A nanobody that binds peptidase inhibitor I78 at this site has to fit a chemically mixed surface, where strands and loops place charged groups, hydrophobic side chains and exposed backbone close together. The problem is to cover that surface while repaying the cost of stripping water from its polar atoms. All structures here are computed, so every effect on binding is a prediction, not a measurement.

Target sequence: MRRATVMAGVLLGLGGCSTAPPSAPPPPPPPAVAPPPPTDPGPQPSADSCGAKEVQNLVGRPRSEIPVPVRPELQRVACTTCAVTMDFNPNRLNFFFDAQTGLIKEVRCG

Starting nanobody: EVQLVESGGGLVQAGGSLRLFCAASGFTLSDYVAAWLRQAPGKRREWVAMITLDDSTNYADSVKDRFTISRDNAKNTVSLQMNSLKPEDTAIYFCAASSHEVVIEEGDLDHWGQGTQVTVSS

The predicted pose of the binder on its target:
């Protein structure tokens, strides 16, 4: 059975080789993951791991009334338009103040 | 009606440059905080760059000094200039926007693009 060997199959392969540079770039990744908006956007009052609820009464007050933190690494004070680190820490208490008025505008964890 | 559409992705050699564009329709992007995020295969989505309402910018440490975010209000676009690209920059890049003045988590982002692939070959 193996003696009739060499015939046709080889010739068909050769026809294709002469034009194909094997320049297969790594394929782009498959069709993009449909980017879910990550979460339900609704207000999420349940995850207050930094104590933001207890200090919401400070919104509208001067930034000078922001408490001195027991753990400074777990409190951040910045203006609402200031560049801040692009990290999320659910245990960090943020006070965002309006740079023009000096008044606290938002308090939340992150 | 309200859309963000990314463009400019593709294949580039390590050390090369690429510019991504994000075009908004149905709203005025200059009234929004805009951001670029990326997701590499098998990894969590990460922040890349953000531009605030007063045009202050912030960058992930891994891209700082190589990437530049900017607005073009006349074209209602935000762009990301990516220089000195490395294989670890390979990811799907997403444009996003927020009506919130303060953006510190992905839940603050109201509008997302579909993503554009960037592949950096060695």
């Amino acid at each position: 059975m193996r003696r009739a060997t060499v015939m046709a199959g080889v010739l068909l392969g050769l026809g294709g080789c002469s034009t194909a540079p094997p320049s297969a770039p790594p394929p782009p990744p498959p069709p993009a993951v449909a980017p879910p908006p990550p979460t339900d956007p609704g207000p999420q009052p349940s995850a207050d791991s930094c104590g933001a609820k207890e200090v919401q009464n400070l919104v509208g007050r001067p930034r000078s009334e922001i408490p001195v933190p027991v753990r400074p690494e777990l409190q951040r004070v910045a203006c609402t338009t200031c560049a801040v680190t692009m990290d999320f820490n659910p245990n960090r208490l943020n006070f965002f103040f309006d740079a023009q008025t000096g008044l606290i505008k938002e308090v939340r964890c992150g | 009606e309200v859309q963000l559409v990314e463009s400019g992705g593709g294949l580039v050699q390590a050390g090369g440059s690429l510019r991504l564009f994000c075009a908004a329709s149905g709203f005025t992007l200059s009234d929004y905080v805009a951001a670029w995020l990326r997701q590499a295969p098998g990894k969590r989505r990460e922040w890349v760059a953000m531009i605030t309402l007063d045009d202050s910018t912030n960058y992930a440490d891994s891209v700082k000094d190589r990437f530049t975010i900017s607005r073009d209000n006349a074209k209602n676009t935000v762009s990301l200039q990516m220089n000195s690209l490395k294989p670890e920059d390979t990811a799907i890049y997403f444009c996003a926007a927020s009506s919130h003045e303060v953006v510190i988590e992905e839940g603050d982002l109201d509008h997302w693009g579909q993503g554009t692939q960037v592949t950096v070959s060695s």

Numbering is sequential along each chain and follows no antibody scheme. Each trial makes substitutions in the parent sequence, meaning the best binder so far, and only improvements carry forward.

## Trial 1: E105K

Binder E105, in CDR3, rests against target F88, and E105K reverses its charge. The variant shows reduced predicted binding. It cannot be placed reliably on the target, though repulsion from nearby target R108 is a plausible cause.

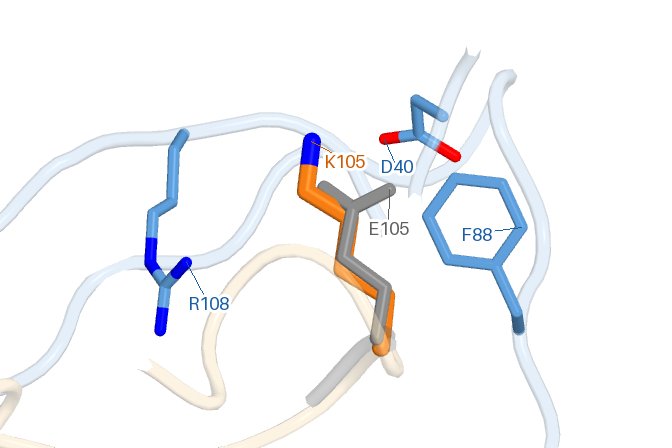
E105K with target D40, F88 and R108, showing the old side chain in gray, the new one in orange and target residues in blue. In every panel, a dashed line is a polar contact in that particular model; the text goes by what most predictions agree on, which may be fewer bonds.

## Trial 2: I104V

I104V trims one carbon from a CDR3 side chain that lies against target F96, R108 and G110. Carrying it, the binder is predicted to interact more weakly than the parent sequence. The pose is uncertain, but valine may be too short to fill the space.

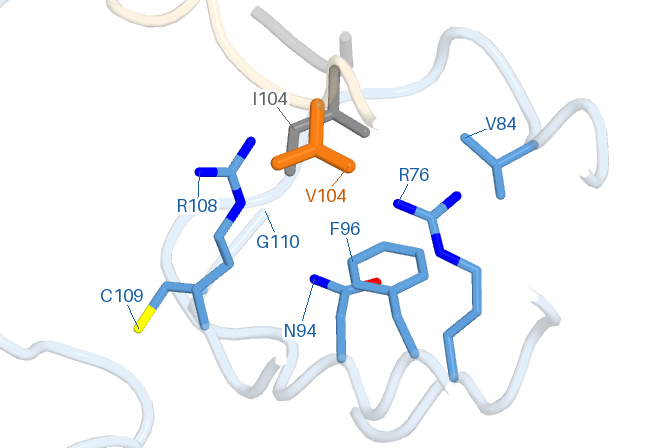
I104V with target R76, F96, R108, G110 and their neighbors.

## Trial 3: E106R

E106R replaces a CDR3 glutamate that only grazes target P38. This form is predicted to perform worse than the parent sequence. No dependable pose emerges, and so faint an original contact does not explain the loss.

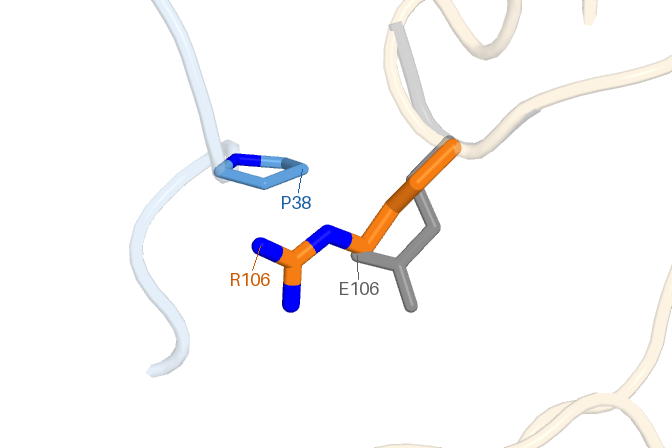
E106R near target P38, with the variant laid onto the earlier design's pose.

## Trial 4: D54A

Binder D54, in CDR2, touches and hydrogen-bonds to target T81, and D54A cuts it back to a methyl group. The variant shows improved predicted binding and becomes the parent sequence.

Alanine still touches T81. Binder S56 gains contact with target C82 and a hydrogen bond to the A83 backbone, and binder E105 gains a salt bridge to target R108, while binder F94 leaves target P35. A small, neutral residue probably lets the loop settle without the cost of burying a carboxylate.

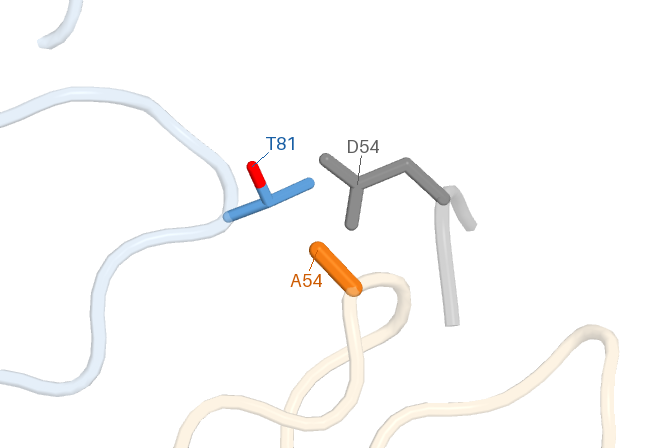
D54A beside target T81.

## Trial 5: S56F

S56F puts an aromatic ring in place of the serine that meets target C82 and hydrogen-bonds to the A83 backbone. The modelled interaction roughly matches that of the parent sequence, so serine stays. Phenylalanine merely brushes target T81, C82 and A83, which suggests that the serine's hydrogen bond is dispensable.

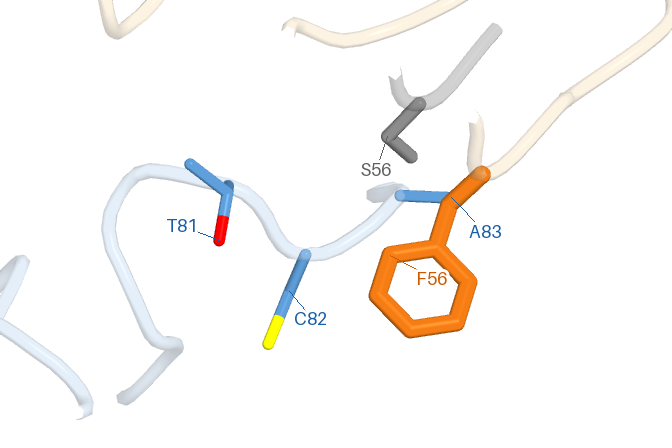
S56F with target T81, C82 and A83.

## Trial 6: S56N and E105I

S56N changes the same serine beside target C82 and A83, while E105I removes a glutamate that touches target F88 and pairs with R108. This form is expected to perform worse than the parent sequence.

The pose shifts. Binder N56 touches target A83 and hydrogen-bonds to the T81 backbone, and binder I105 lies against target P45 and F88. Losing the salt bridge may matter, but the two substitutions cannot be judged separately.

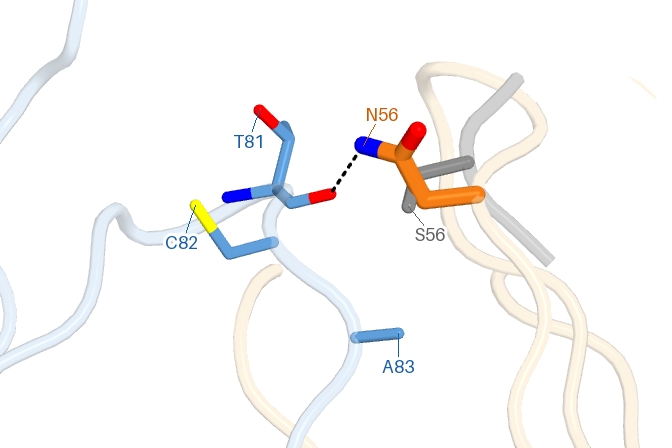
S56N with target T81, C82 and A83.

## Trial 7: I104Y

I104Y brings a large, polar ring to a position that contacts target R108 and G110. The variant shows greatly reduced predicted binding, and its placement is unresolved. With valine also unfavorable, the site appears to need something close to isoleucine in size and shape.

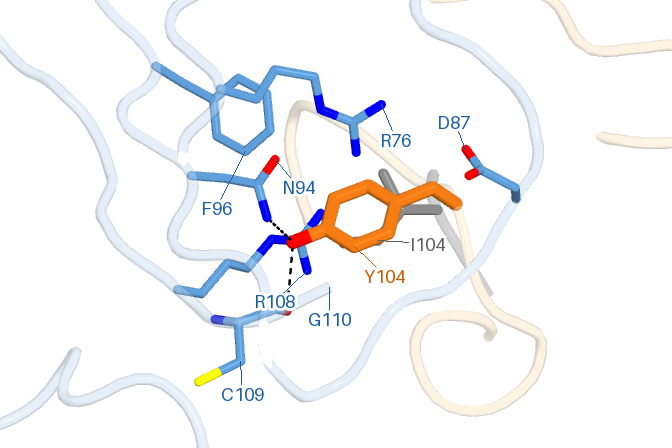
I104Y with target R76, D87, F96, R108, G110 and their neighbors.

## Trial 8: E106K

Binder E106 now rests on target T39, and E106K makes it positive. Carrying this substitution, the binder forms a weaker modelled interaction than the parent sequence.

Lysine hardly reaches target D40. Binder S56 loses target C82, although binder V102 gains a backbone hydrogen bond to target R108. Both positive replacements at this position fare worse, suggesting a charge preference that the direct contacts do not explain.

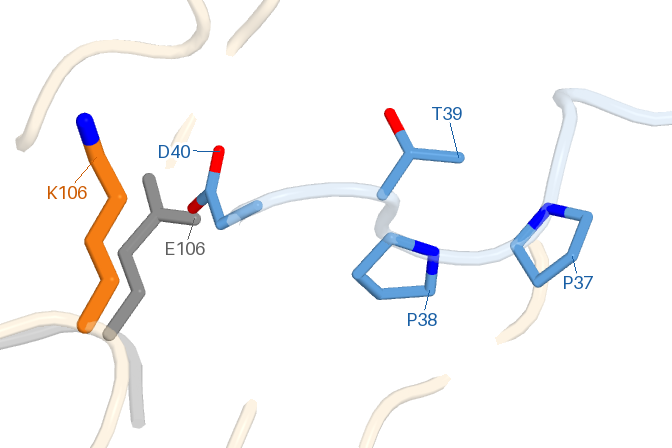
E106K with target P37, P38, T39 and D40.

## Trial 9: E101L

Binder E101, in CDR3, touches target T80 and T81, hydrogen-bonds to T80 and forms a salt bridge with target K105. The E101L form is predicted to perform worse than the parent sequence.

Leucine keeps only nonpolar contact with T80, and the bridge from binder E105 to target R108 also disappears. Hydrophobic contact seems a poor exchange for the carboxylate's interactions.

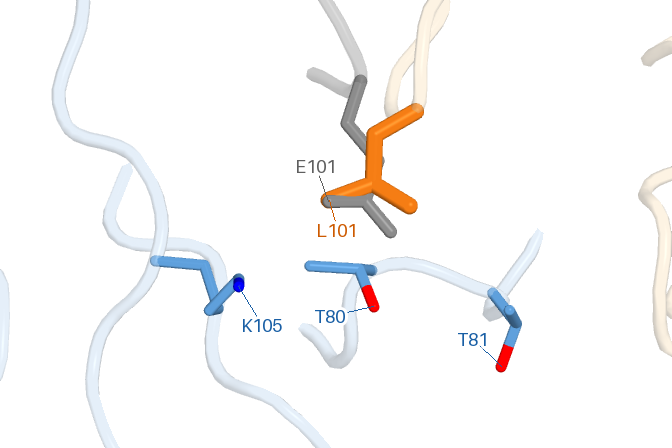
E101L with target T80, T81 and K105.

## Trial 10: N58M

N58M replaces a CDR2 asparagine that touches target V84 and hydrogen-bonds to its backbone. The variant shows essentially unchanged predicted binding and is not kept.

Methionine stretches along target A83, V84, T85 and M86, and binder F94 regains target P35. However, the V84 hydrogen bond goes, as do binder S56's contact with target C82 and its bond to A83. The gains and losses may cancel.

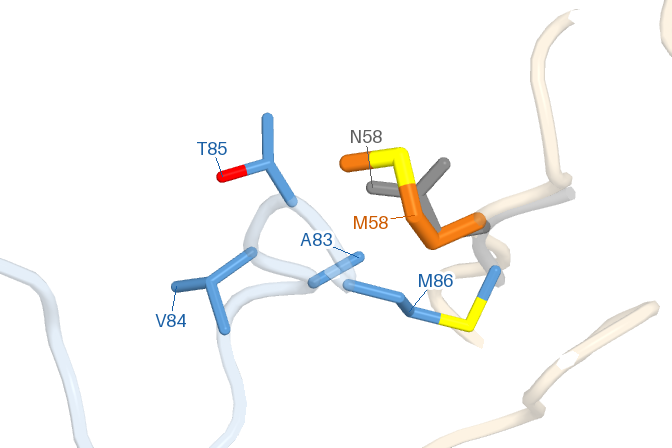
N58M with target A83, V84, T85 and M86.

## Trial 11: Y59Q and H100R

Y59Q changes a CDR2 residue that skims target M86, and H100R changes a CDR3 residue with no consistent target contact. Carrying both, the binder is predicted to interact more strongly than the parent sequence, and both carry forward.

Binder Q59 still only skims M86, whereas binder R100 forms a salt bridge with target E106. Like charges also come close: binder R100 to target R108, and binder E101 to target D98. The new bridge could outweigh these, but neither substitution is tested alone.

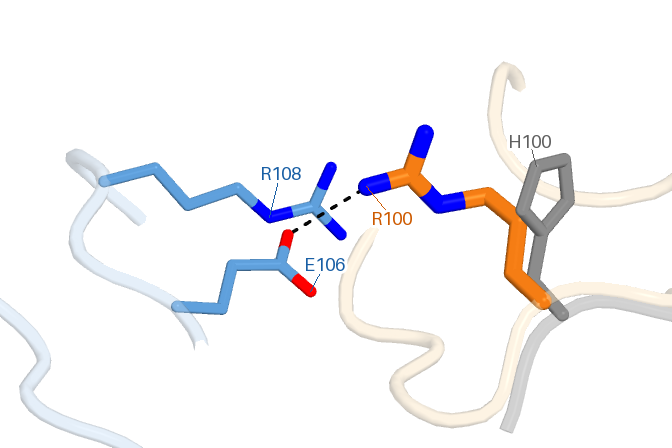
H100R with target E106 and R108.

## Trial 12: N58Y

N58Y swaps the asparagine bonded to the target V84 backbone for an aromatic residue. This form is predicted to perform better than the parent sequence and replaces it.

Tyrosine lies against target T85 and M86, while binder E101 regains target T81 and is no longer close to D98. The broad ring probably repays the lost hydrogen bond and, unlike methionine, leaves binder S56's contacts intact.

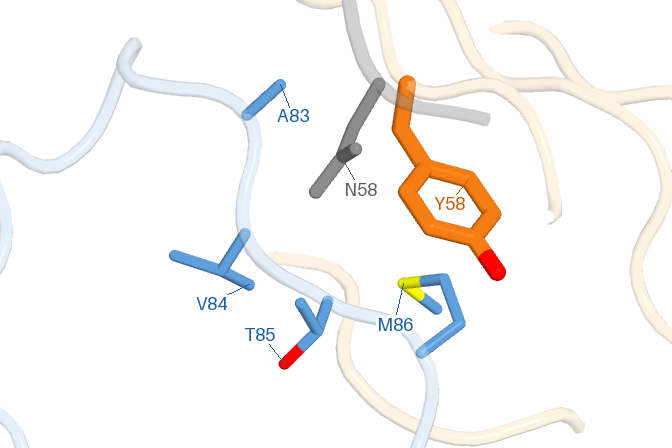
N58Y with target A83, V84, T85 and M86.

## Trial 13: A54L

A54L enlarges the side chain facing target T81. The variant shows reduced predicted binding. Leucine still touches T81, but binder E101 no longer does. Since alanine outperforms both aspartate and leucine, small size is probably what counts here.

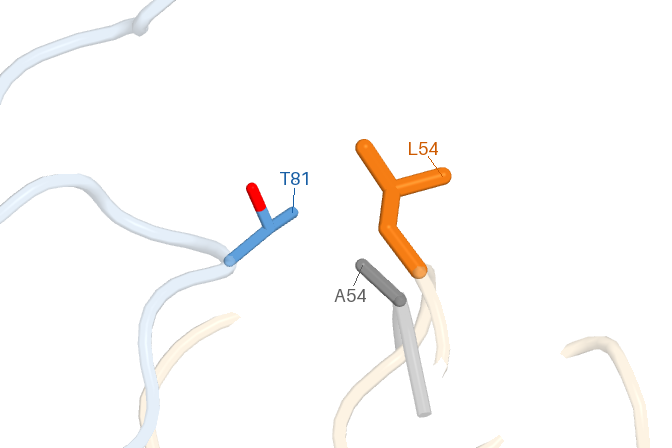
A54L beside target T81.

## Trial 14: L53Q and E101L

L53Q alters a CDR2 residue in marginal contact with target T81, and E101L removes the glutamate engaging target T80, T81 and K105. With both, the modelled interaction is weaker than that of the parent sequence.

Binder Q53 stays marginal, and binder L101 touches target K105 without pairing with its charge. E101L is unfavorable alone in trial 9, so it could account for this result.

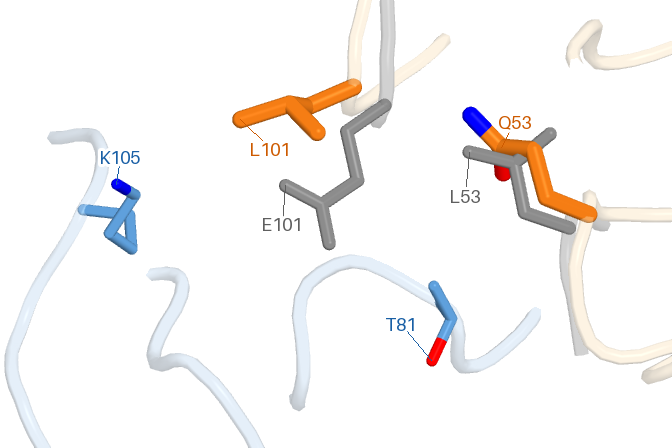
E101L and L53Q with target T81 and K105, with the old binder laid onto the new pose.

## Trial 15: V103P

V103P places proline at a CDR3 position that only brushes target M86 and R108. This form is expected to perform far worse than the parent sequence.

Proline grazes M86, the pose shifts, and binder S56 trades its hold on target C82 and A83 for a bond to the T81 backbone. Proline restricts the backbone and lacks an amide hydrogen, so it may distort the loop that positions its neighbors.

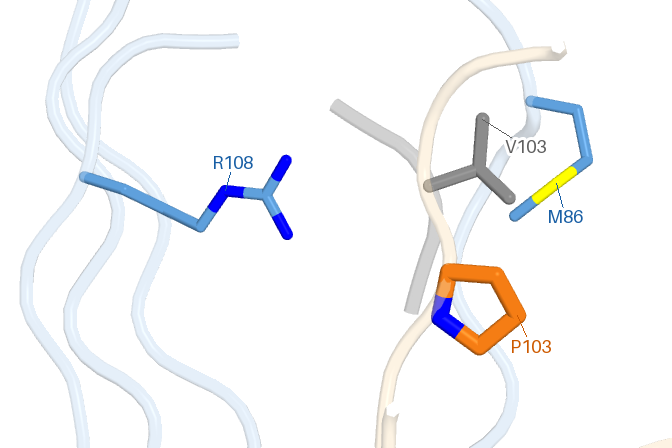
V103P with target M86 and R108.

## Trial 16: E101A

E101A truncates the glutamate that bonds to target T80 and K105 and touches T81. The variant shows sharply reduced predicted binding.

Alanine scarcely reaches T80, and binder S56 loses its hydrogen bond to target A83. The penalty may exceed leucine's because alanine gives up packing as well as polar bonds.

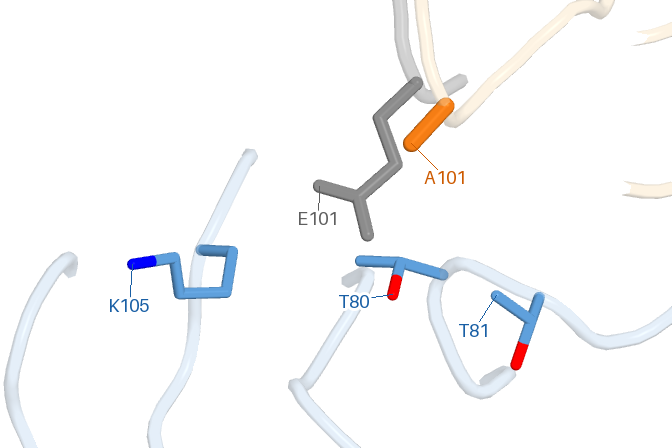
E101A with target T80, T81 and K105.

## Trial 17: L53I and R100V

L53I reshapes the residue skimming target T81, while R100V removes the arginine paired with target E106 near R108. Carrying both, the binder is predicted to interact more weakly than the parent sequence.

In a shifted pose, binder I53 sits against T81, V100 finds no lasting partner, and V102 loses its backbone hydrogen bond to target R108. This fits a useful role for the arginine's salt bridge, without isolating it.

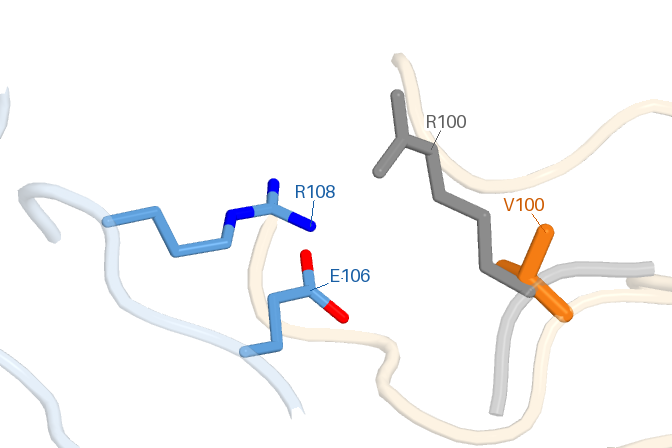
R100V with target E106 and R108.

## Trial 18: M50R

M50R introduces a charge where a CDR2 methionine meets target M86. This form is predicted to perform far worse than the parent sequence.

Arginine keeps the M86 contact and hydrogen-bonds to the target V84 backbone. Binder T52 loses target A83, however, and binder S56 moves from target C82 and A83 to the T81 backbone. Burying a long, charged side chain probably costs more than the new bonds return.

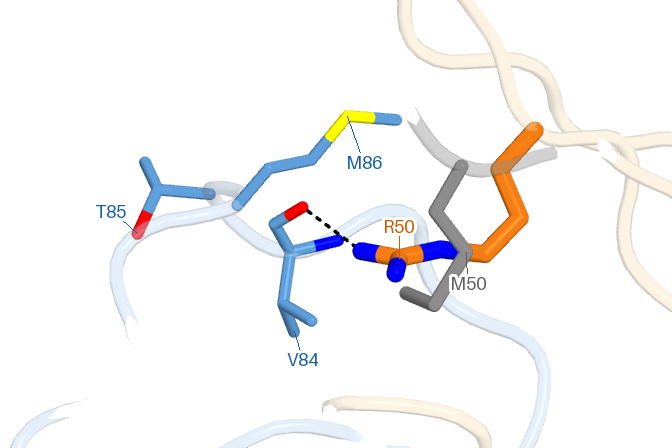
M50R with target V84, T85 and M86.

## Trial 19: Y58N and E101K

Y58N removes the ring lying on target T85 and M86, and E101K reverses the charge of the residue engaging target T80, T81 and K105. The variant shows greatly reduced predicted binding.

Binder N58 touches only target A83, and binder K101 touches T80 with neither hydrogen bond nor salt bridge. Earlier trials suggest that both substitutions hurt, though their shares are unknown.

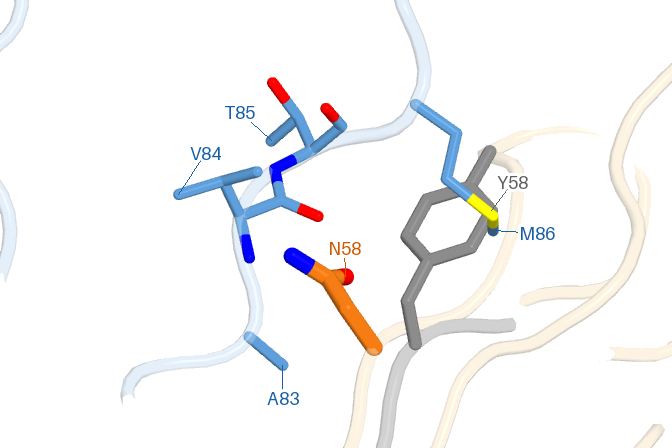
Y58N with target A83, V84, T85 and M86.

## What the predictions favor

The best design comes from trial 12. It carries D54A, N58Y, Y59Q and H100R, has a confidently modelled interface, and is predicted to bind far better than the starting nanobody.

Final sequence: EVQLVESGGGLVQAGGSLRLFCAASGFTLSDYVAAWLRQAPGKRREWVAMITLADSTYQADSVKDRFTISRDNAKNTVSLQMNSLKPEDTAIYFCAASSREVVIEEGDLDHWGQGTQVTVSS

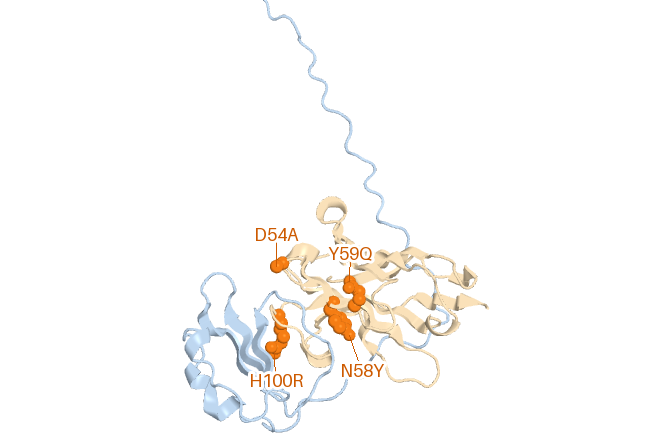
The whole final complex, with the target in pale blue, the binder in pale orange and side chains that differ from the start as orange spheres.

In CDR3, the predictions favor glutamate at 101 to engage target T80 and K105, and isoleucine at 104 to fit against target F96, R108 and G110. Arginine at 100 pairs with target E106, although its support comes only from double substitutions. Binder V102 and D108 both bond to target R108 but are never varied.

In CDR2, they favor a small residue at 54 beside target T81, tyrosine at 58 over target T85 and M86, and methionine at 50, which joins binder framework residue W47 around the same M86. Position 56 appears more forgiving.

The changes to avoid in the binder are positive charge at 50, 105 or 106, loss of the carboxylate at 101, a smaller or much larger residue at 104, bulk at 54 and proline at 103.